Designing a minibinder against bacterial GlcG

Our target is GlcG, a bacterial protein. The site we are looking at is a largely helical surface, with a hydrophobic patch and some polar side chains around it.

The target sequence, which may be one domain of the protein, is: MRLAHAESLADATLKHAREIGAAPLAVVVLDAGGHPVVVKREDGAGILRVEIATAKAYGALGMGMSSREIATRAERQPVFFGTLAAVTGGRLAPAPGGVLLRDAAGTVVGAIGVSGDVSDVDERCILEGTRGAEPDGPVTDRAGD

Our starting binder, 63 residues long, is: SRIVRVRIRDLEGEEIYQFEIDVPPGELRSKLRLLLAAALGDKATDEEIDALTDANVAEVEAQ

This is the structural model for those sequences.
């Protein structure tokens, strides 16, 4: 994951958030090892939003699926996913707004996480904001494909 | 600490979860036991959970 590409994805996400009037967001881009590459918090975003955005992205990397899919599975197995959140030190947030980033070969190269509005809006800012944002770089993994 | 791959299997050997977690030194067995107990719930006895935990620890340590 290159810094310039990670920043392009984060900025596209925030640009879409401003276009639709979402609440102030935090956006986090992690590399495949779960290390932060970009962290941006909009003015007025709450103090927990970076942590929640990070947990959505980190949990997605750890589970190999979006945090929306994690949330769906957690509805059926709440004790397990609560335990997983605890043993990971809170680095799993089972709510929409965490999306895997894949290269052209389909290999996971990172994840992007968002927190600040309702979770469906957080995820929509990622998926709609990054649509066509980086023609030659890693792309967001779109749920339901 | 290190990132380890975990595969939770049911009592019939079927994989029900696969994930990676970052585990501090000395916490592997206790964390795996908590996850196995949570995944299997009342479907497994404490003795079965302990046996599965030991098997999972051995699998991770063989990586």
């Amino acid at each position: 994951m290159r810094l310039a590409h990670a920043e392009s994805l984060a900025d596209a996400t925030l640009k879409h958030a401003r276009e639709i009037g979402a609440a102030p967001l935090a956006v986090v881009v992690l590399d495949a090892g779960g290390h932060p590459v970009v962290v941006k918090r909009e003015d007025g975003a709450g103090i927990l939003r970076v942590e929640i955005a990070t947990a959505k992205a980190y949990g997605a990397l750890g589970m190999g699926m979006s945090s929306r899919e994690i949330a769906t599975r957690a509805e059926r197995q709440p004790v397990f996913f609560g335990t997983l959140a605890a043993v990971t030190g809170g680095r799993l947030a089972p709510a929409p707004g965490g999306v895997l980033l894949r290269d052209a070969a389909g290999t996971v190269v990172g994840a992007i996480g968002v927190s600040g509005d309702v979770s469906d809006v957080d995820e929509r800012c990622i998926l709609e904001g990054t649509r066509g944002a980086e023609p030659d770089g890693p792309v967001t993994d779109r749920a339901g494909d | 600490s290190r990132i380890v791959r975990v595969r939770i299997r049911d009592l019939e050997g079927e994989e029900i979860y696969q994930f990676e977690i970052d585990v501090p030194p000395g916490e592997l067995r206790s964390k795996l036991r908590l996850l196995l107990a949570a995944a299997l719930g009342d479907k497994a006895t404490d003795e079965e959970i302990d046996a599965l935990t030991d098997a999972n620890v051995a699998e991770v340590e063989a990586q």

Every structure and outcome here comes from computation, and none is measured in an experiment.

At the start, the binder's second strand lays Tyr17 and Phe19 against the target around Phe80, while its first helix brings in Lys31, Leu34, Leu35, Ala38 and Ala39. Each variant is made from the best design so far, which I call the incumbent.

We begin with L34D. What this edit does to predicted binding is weaken it greatly. The binder's Leu34 rests against the target's Val87, and with aspartate there, no reliable arrangement of the complex emerges. A charge beside that nonpolar side chain is plausibly costly, so we keep the starting design.

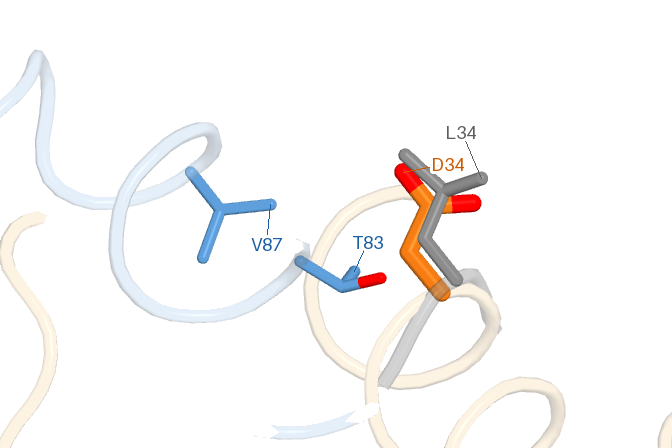
L34D is overlaid on the earlier pose near target Thr83 and Val87, with the old side chain gray, the new one orange and the target's residues blue. Each close-up shows one of several predicted models, with close polar atoms joined by dashes; the description keeps to bonds found in a majority of the models.

Next come Y17F and F19Q together. Their likely effect is that modelled binding gets much weaker. In the incumbent, Tyr17 meets the target's Phe80 and Phe81, and Phe19 meets its Met63, Phe80 and Leu84. The variant cannot be placed with confidence. I suspect the polar glutamine in those greasy surroundings, but this pair alone cannot separate the edits.

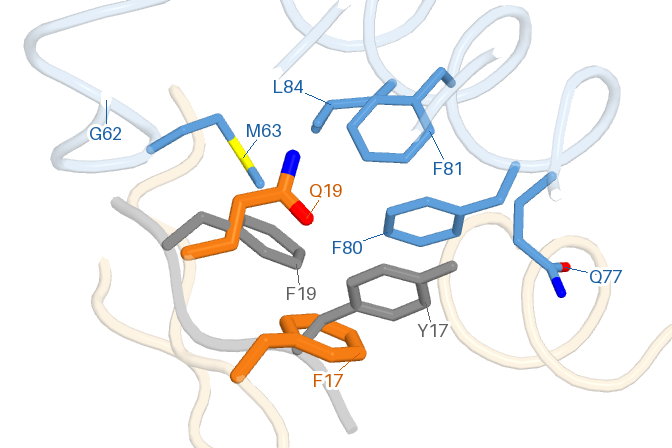
Y17F and F19Q are overlaid on the earlier pose beside target Met63, Phe80, Phe81 and Leu84.

Now take E20Q, on the same strand. Relative to the incumbent, it gives a better predicted binder, and we carry it forward. Either residue makes a backbone hydrogen bond to the backbone of target Gly62. Elsewhere, binder Tyr17 gains a hydrogen bond to target Gln77, while binder Ile21 loses touch with target Thr88. The edit removes a negative charge, but the contacts do not clearly explain the gain.

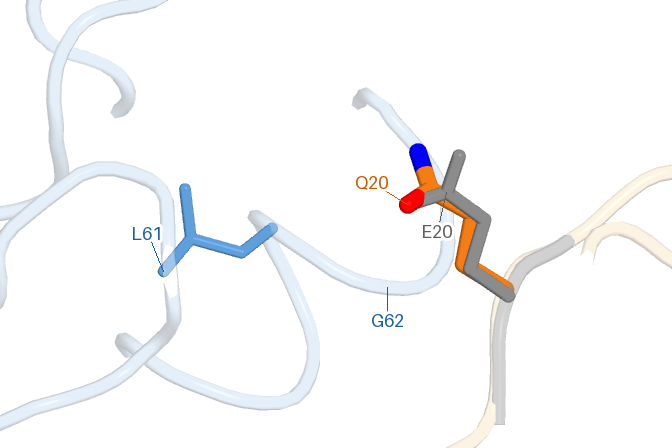
E20Q is shown with target Leu61 and Gly62.

To that we add Q18N and D22E. What they do to computed binding is strengthen it greatly, and both stay. Binder position 18 only grazes target Met63, before and after. Asp22, which began with a salt bridge to target Arg91, hardly reaches it in the incumbent. Glu22 makes that bridge and also hydrogen bonds to target Tyr58, so its extra methylene probably supplies useful reach, though the edit is not tested alone. Meanwhile, binder Ile8 settles against target Phe80, and Tyr17 loses its bond to Gln77.

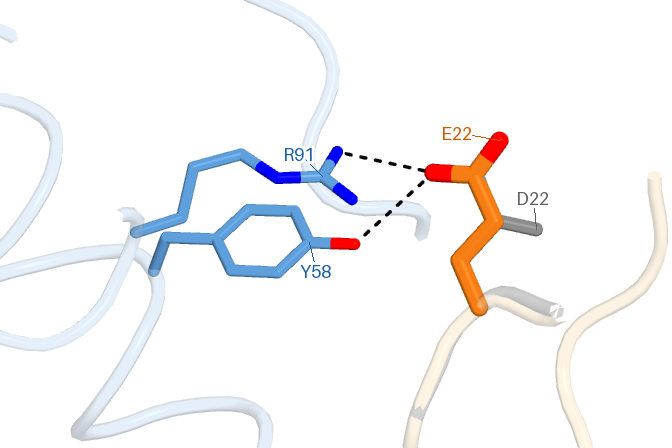
D22E is shown with target Tyr58 and Arg91.

Consider N18Y with F19W. The likely effect is that predicted binding gets far weaker. Binder Asn18 is peripheral, but Phe19 sits among the target's Met63, Phe80 and Leu84, and the variant has no dependable binding pose. Tryptophan may be too bulky there, although the new tyrosine could contribute.

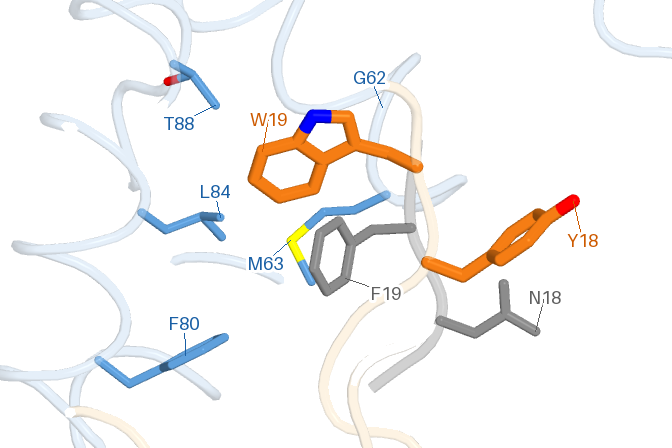
N18Y and F19W are shown with target Gly62, Met63, Phe80, Leu84 and Thr88.

The next variant combines E22Q and A38G. Relative to the incumbent, it is predicted to be a much poorer binder. Gln22 hydrogen bonds to target Tyr58 and Arg91, but a neutral amide cannot form the salt bridge. In the binder's helix, Ala38 nestles against target Val79, Phe80 and Thr83, which glycine scarcely reaches. Glycine also tends to destabilize helices, so either edit could be responsible.

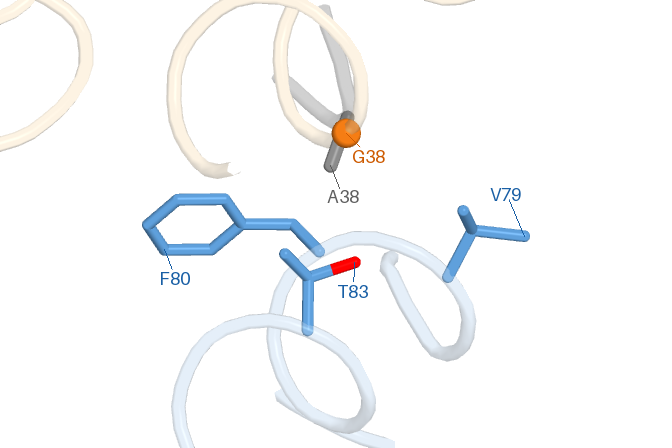
A38G is shown with target Val79, Phe80 and Thr83.

Then we have L35I, also in the helix. What this does to modelled binding is weaken it sharply. Leu35 contacts the target's Phe80, Thr83, Leu84 and Val87. Isoleucine loses Thr83, and new contacts between binder Tyr17 and target Gln77 do not compensate. Since the two side chains are isomers, I infer that shape matters here as well as hydrophobicity.

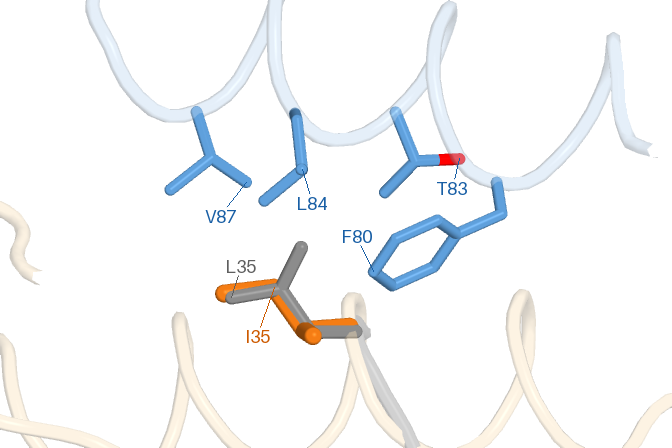
L35I is shown with target Phe80, Thr83, Leu84 and Val87.

Now we pair I16L, in the second strand, with G26A, in the first helix. The likely effect is that computed binding gets stronger, and this becomes the incumbent. Neither position keeps steady contact with the target, before or after, so the interface offers no explanation. Alanine might steady the helix, but that is conjecture.

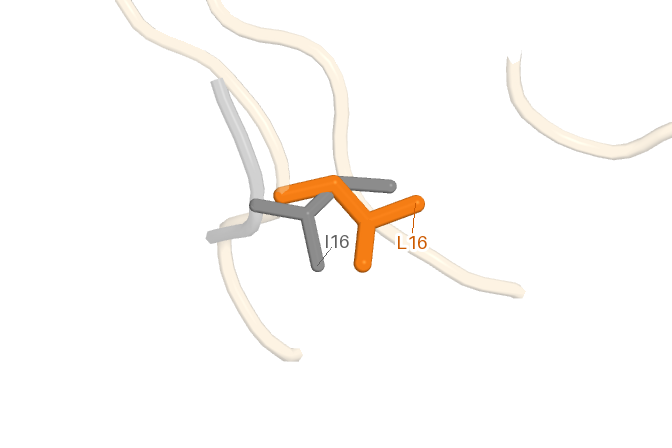
I16L is shown with no target residue close enough to draw.

Take K31I with L34Y. Relative to the new incumbent, these edits make a far poorer predicted binder. Binder Lys31 both lies against target Val87 and hydrogen bonds to its backbone, whereas isoleucine keeps only the nonpolar contact. Position 34, by now just brushing target Thr83 and Val87, gains nothing from tyrosine. Binder Glu22 also loses its bond to target Tyr58. The missing hydrogen bonds are a plausible cause.

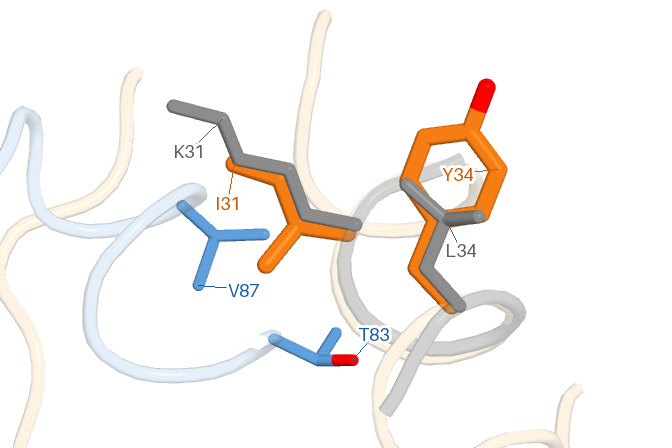
K31I and L34Y are shown with target Thr83 and Val87.

Back on the strand, we try Y17L. What it does to expected binding is weaken it severely. The tyrosine ring spans the target's Phe80 and Phe81, while leucine reaches only Phe80. This suggests that the position needs a broad aromatic face to cover both rings.

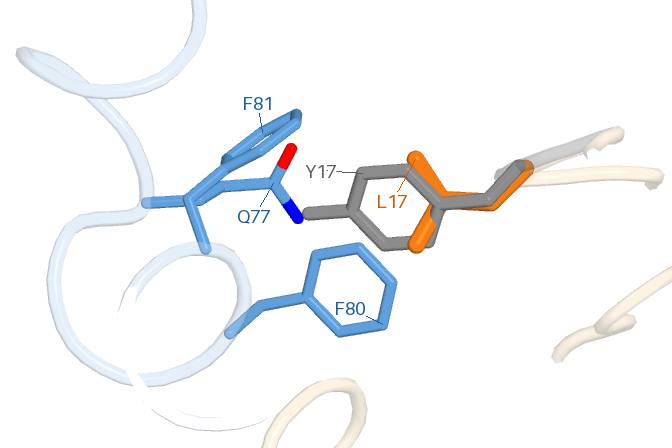
Y17L is shown with target Gln77, Phe80 and Phe81.

Next are N18R and L35Q. Their likely effect is that modelled binding gets much weaker. Binder Asn18 has little contact to lose, but Leu35 lies in the middle of the target's hydrophobic patch, and the variant finds no convincing placement. Burying a polar amide there is the more obvious liability, though I cannot rule out the arginine.

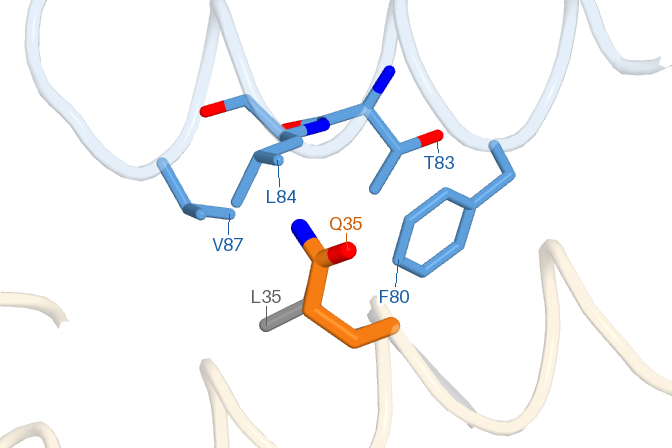
L35Q is overlaid on the earlier pose beside target Phe80, Thr83, Leu84 and Val87.

We turn to I8Y, on the first strand, together with N18I. Relative to the incumbent, the pair gives a much poorer binder in the prediction. Tyr8 still meets target Phe80, and Ile18 only skims target Gly62 and Met63. The binder even gains contacts, from Tyr17 to target Gln77 and from Leu34 to target Thr83, so the contacts leave this loss unexplained.

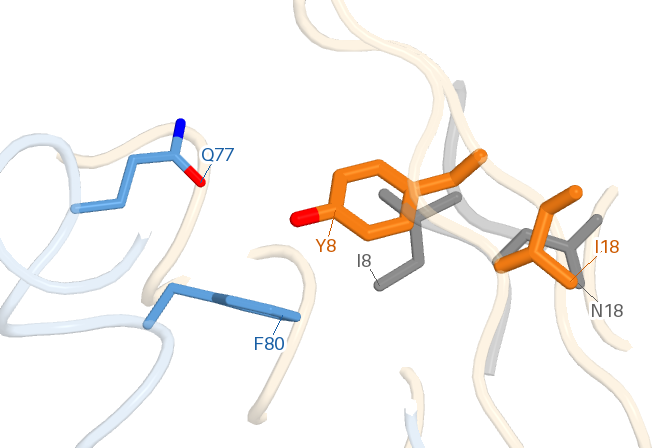
I8Y and N18I are shown with target Gln77 and Phe80.

Here is F19M on its own. What it does to predicted binding is leave it about as it is, so the incumbent stays. Methionine touches the same target residues as phenylalanine: Met63, Phe80 and Leu84. Apparently a flexible hydrophobic chain of sufficient length can stand in for the ring.

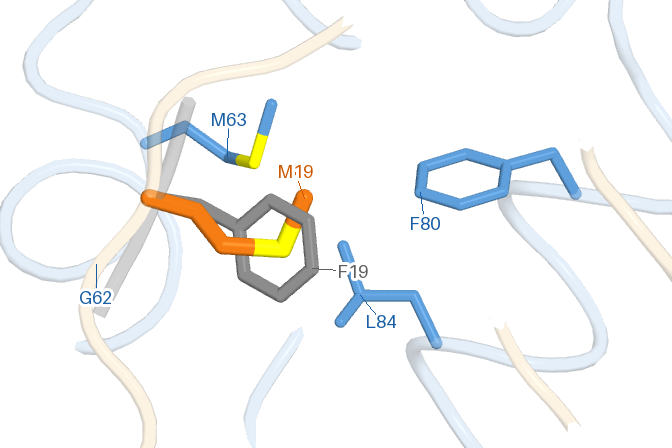
F19M is shown with target Gly62, Met63, Phe80 and Leu84.

Now we try Y17F alone. The likely effect is that computed binding gets neither stronger nor weaker, and we retain tyrosine. Phenylalanine still covers target Phe80 and Phe81, and also leans on Gln77, so the hydroxyl seems dispensable. That points toward F19Q as the trouble in the earlier pair, although the surrounding design has since changed.

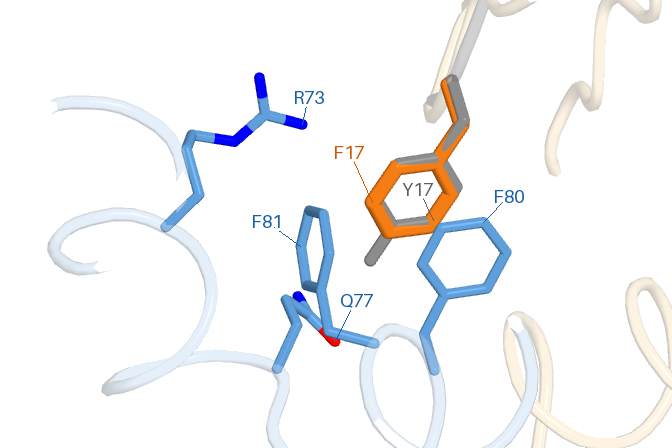
Y17F is shown with target Arg73, Gln77, Phe80 and Phe81.

Consider F19L with Q20V. Relative to the incumbent, this is expected to be a poorer binder. Val20 preserves the backbone bond to target Gly62. Leu19 keeps target Met63 and Leu84 but lets go of Phe80, as does binder Ile8. Thinner coverage of Phe80 is a reasonable explanation, though valine may share the cost.

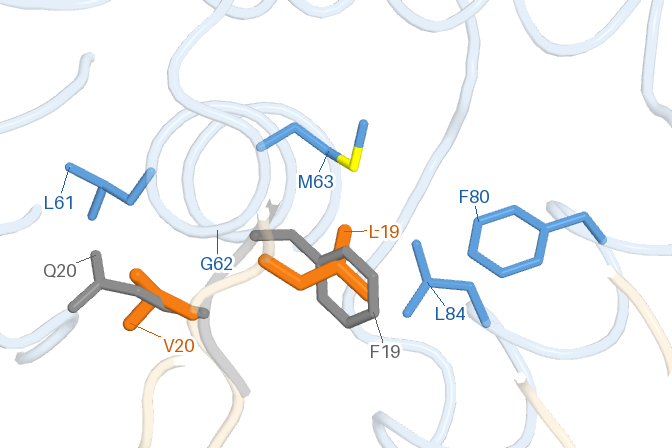
F19L and Q20V are shown with target Leu61, Gly62, Met63, Phe80 and Leu84.

In the helix, we combine A38M and A39Y. What they do to modelled binding is weaken it greatly. Both binder alanines sit against target Phe80, with Ala38 also meeting Val79 and Thr83. With the larger residues, no trustworthy complex is predicted, presumably because the helix approaches too closely to leave them room.

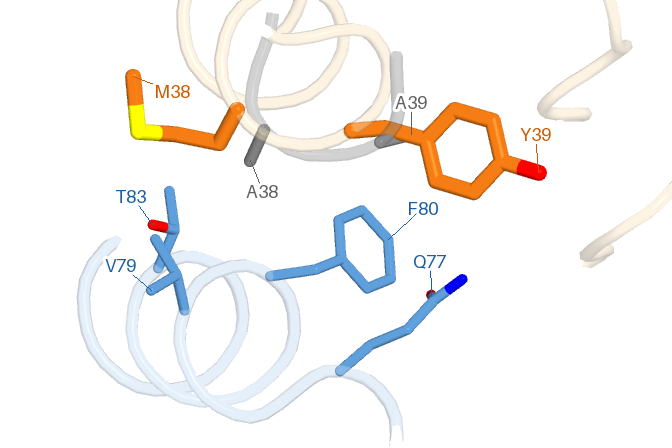
A38M and A39Y are shown with target Gln77, Val79, Phe80 and Thr83.

The best design overall therefore carries I16L, Q18N, E20Q, D22E and G26A. It is predicted to bind far better than the start, and its interface is modelled with confidence.

Its sequence is: SRIVRVRIRDLEGEELYNFQIEVPPAELRSKLRLLLAAALGDKATDEEIDALTDANVAEVEAQ

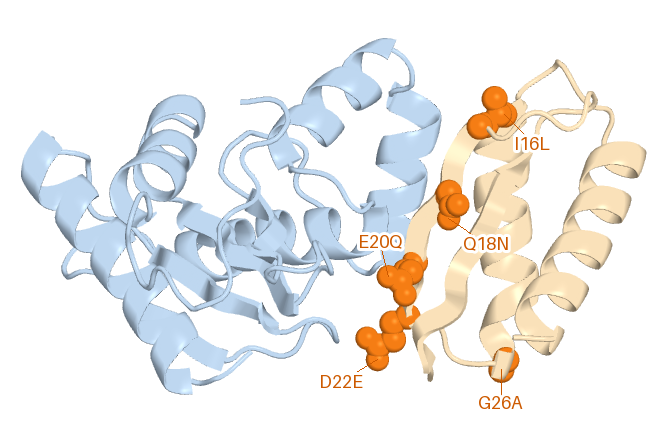
The whole final complex is shown with the target pale blue, the binder pale orange and the side chains that differ from the start as orange spheres.

So what does this target want from a binder? The predictions favor a closely fitted hydrophobic cover over its Phe80 and the neighboring Met63, Phe81, Leu84 and Val87. On the binder, that means an aromatic ring at 17, phenylalanine or methionine at 19, and leucine at 35. Paired edits also suggest keeping isoleucine at 8 and alanines at 38 and 39.

Around that core, the favored design has glutamine at 20, whose backbone pairs with target Gly62, glutamate at 22 reaching target Tyr58 and Arg91, and lysine at 31 bonding to the backbone of target Val87. The predictions argue against aspartate at binder position 34, leucine at 17 and isoleucine at 35. With less certainty, because those edits came in pairs, they also argue against polar side chains at 19 or 35 and extra bulk where the helix lies close to the target.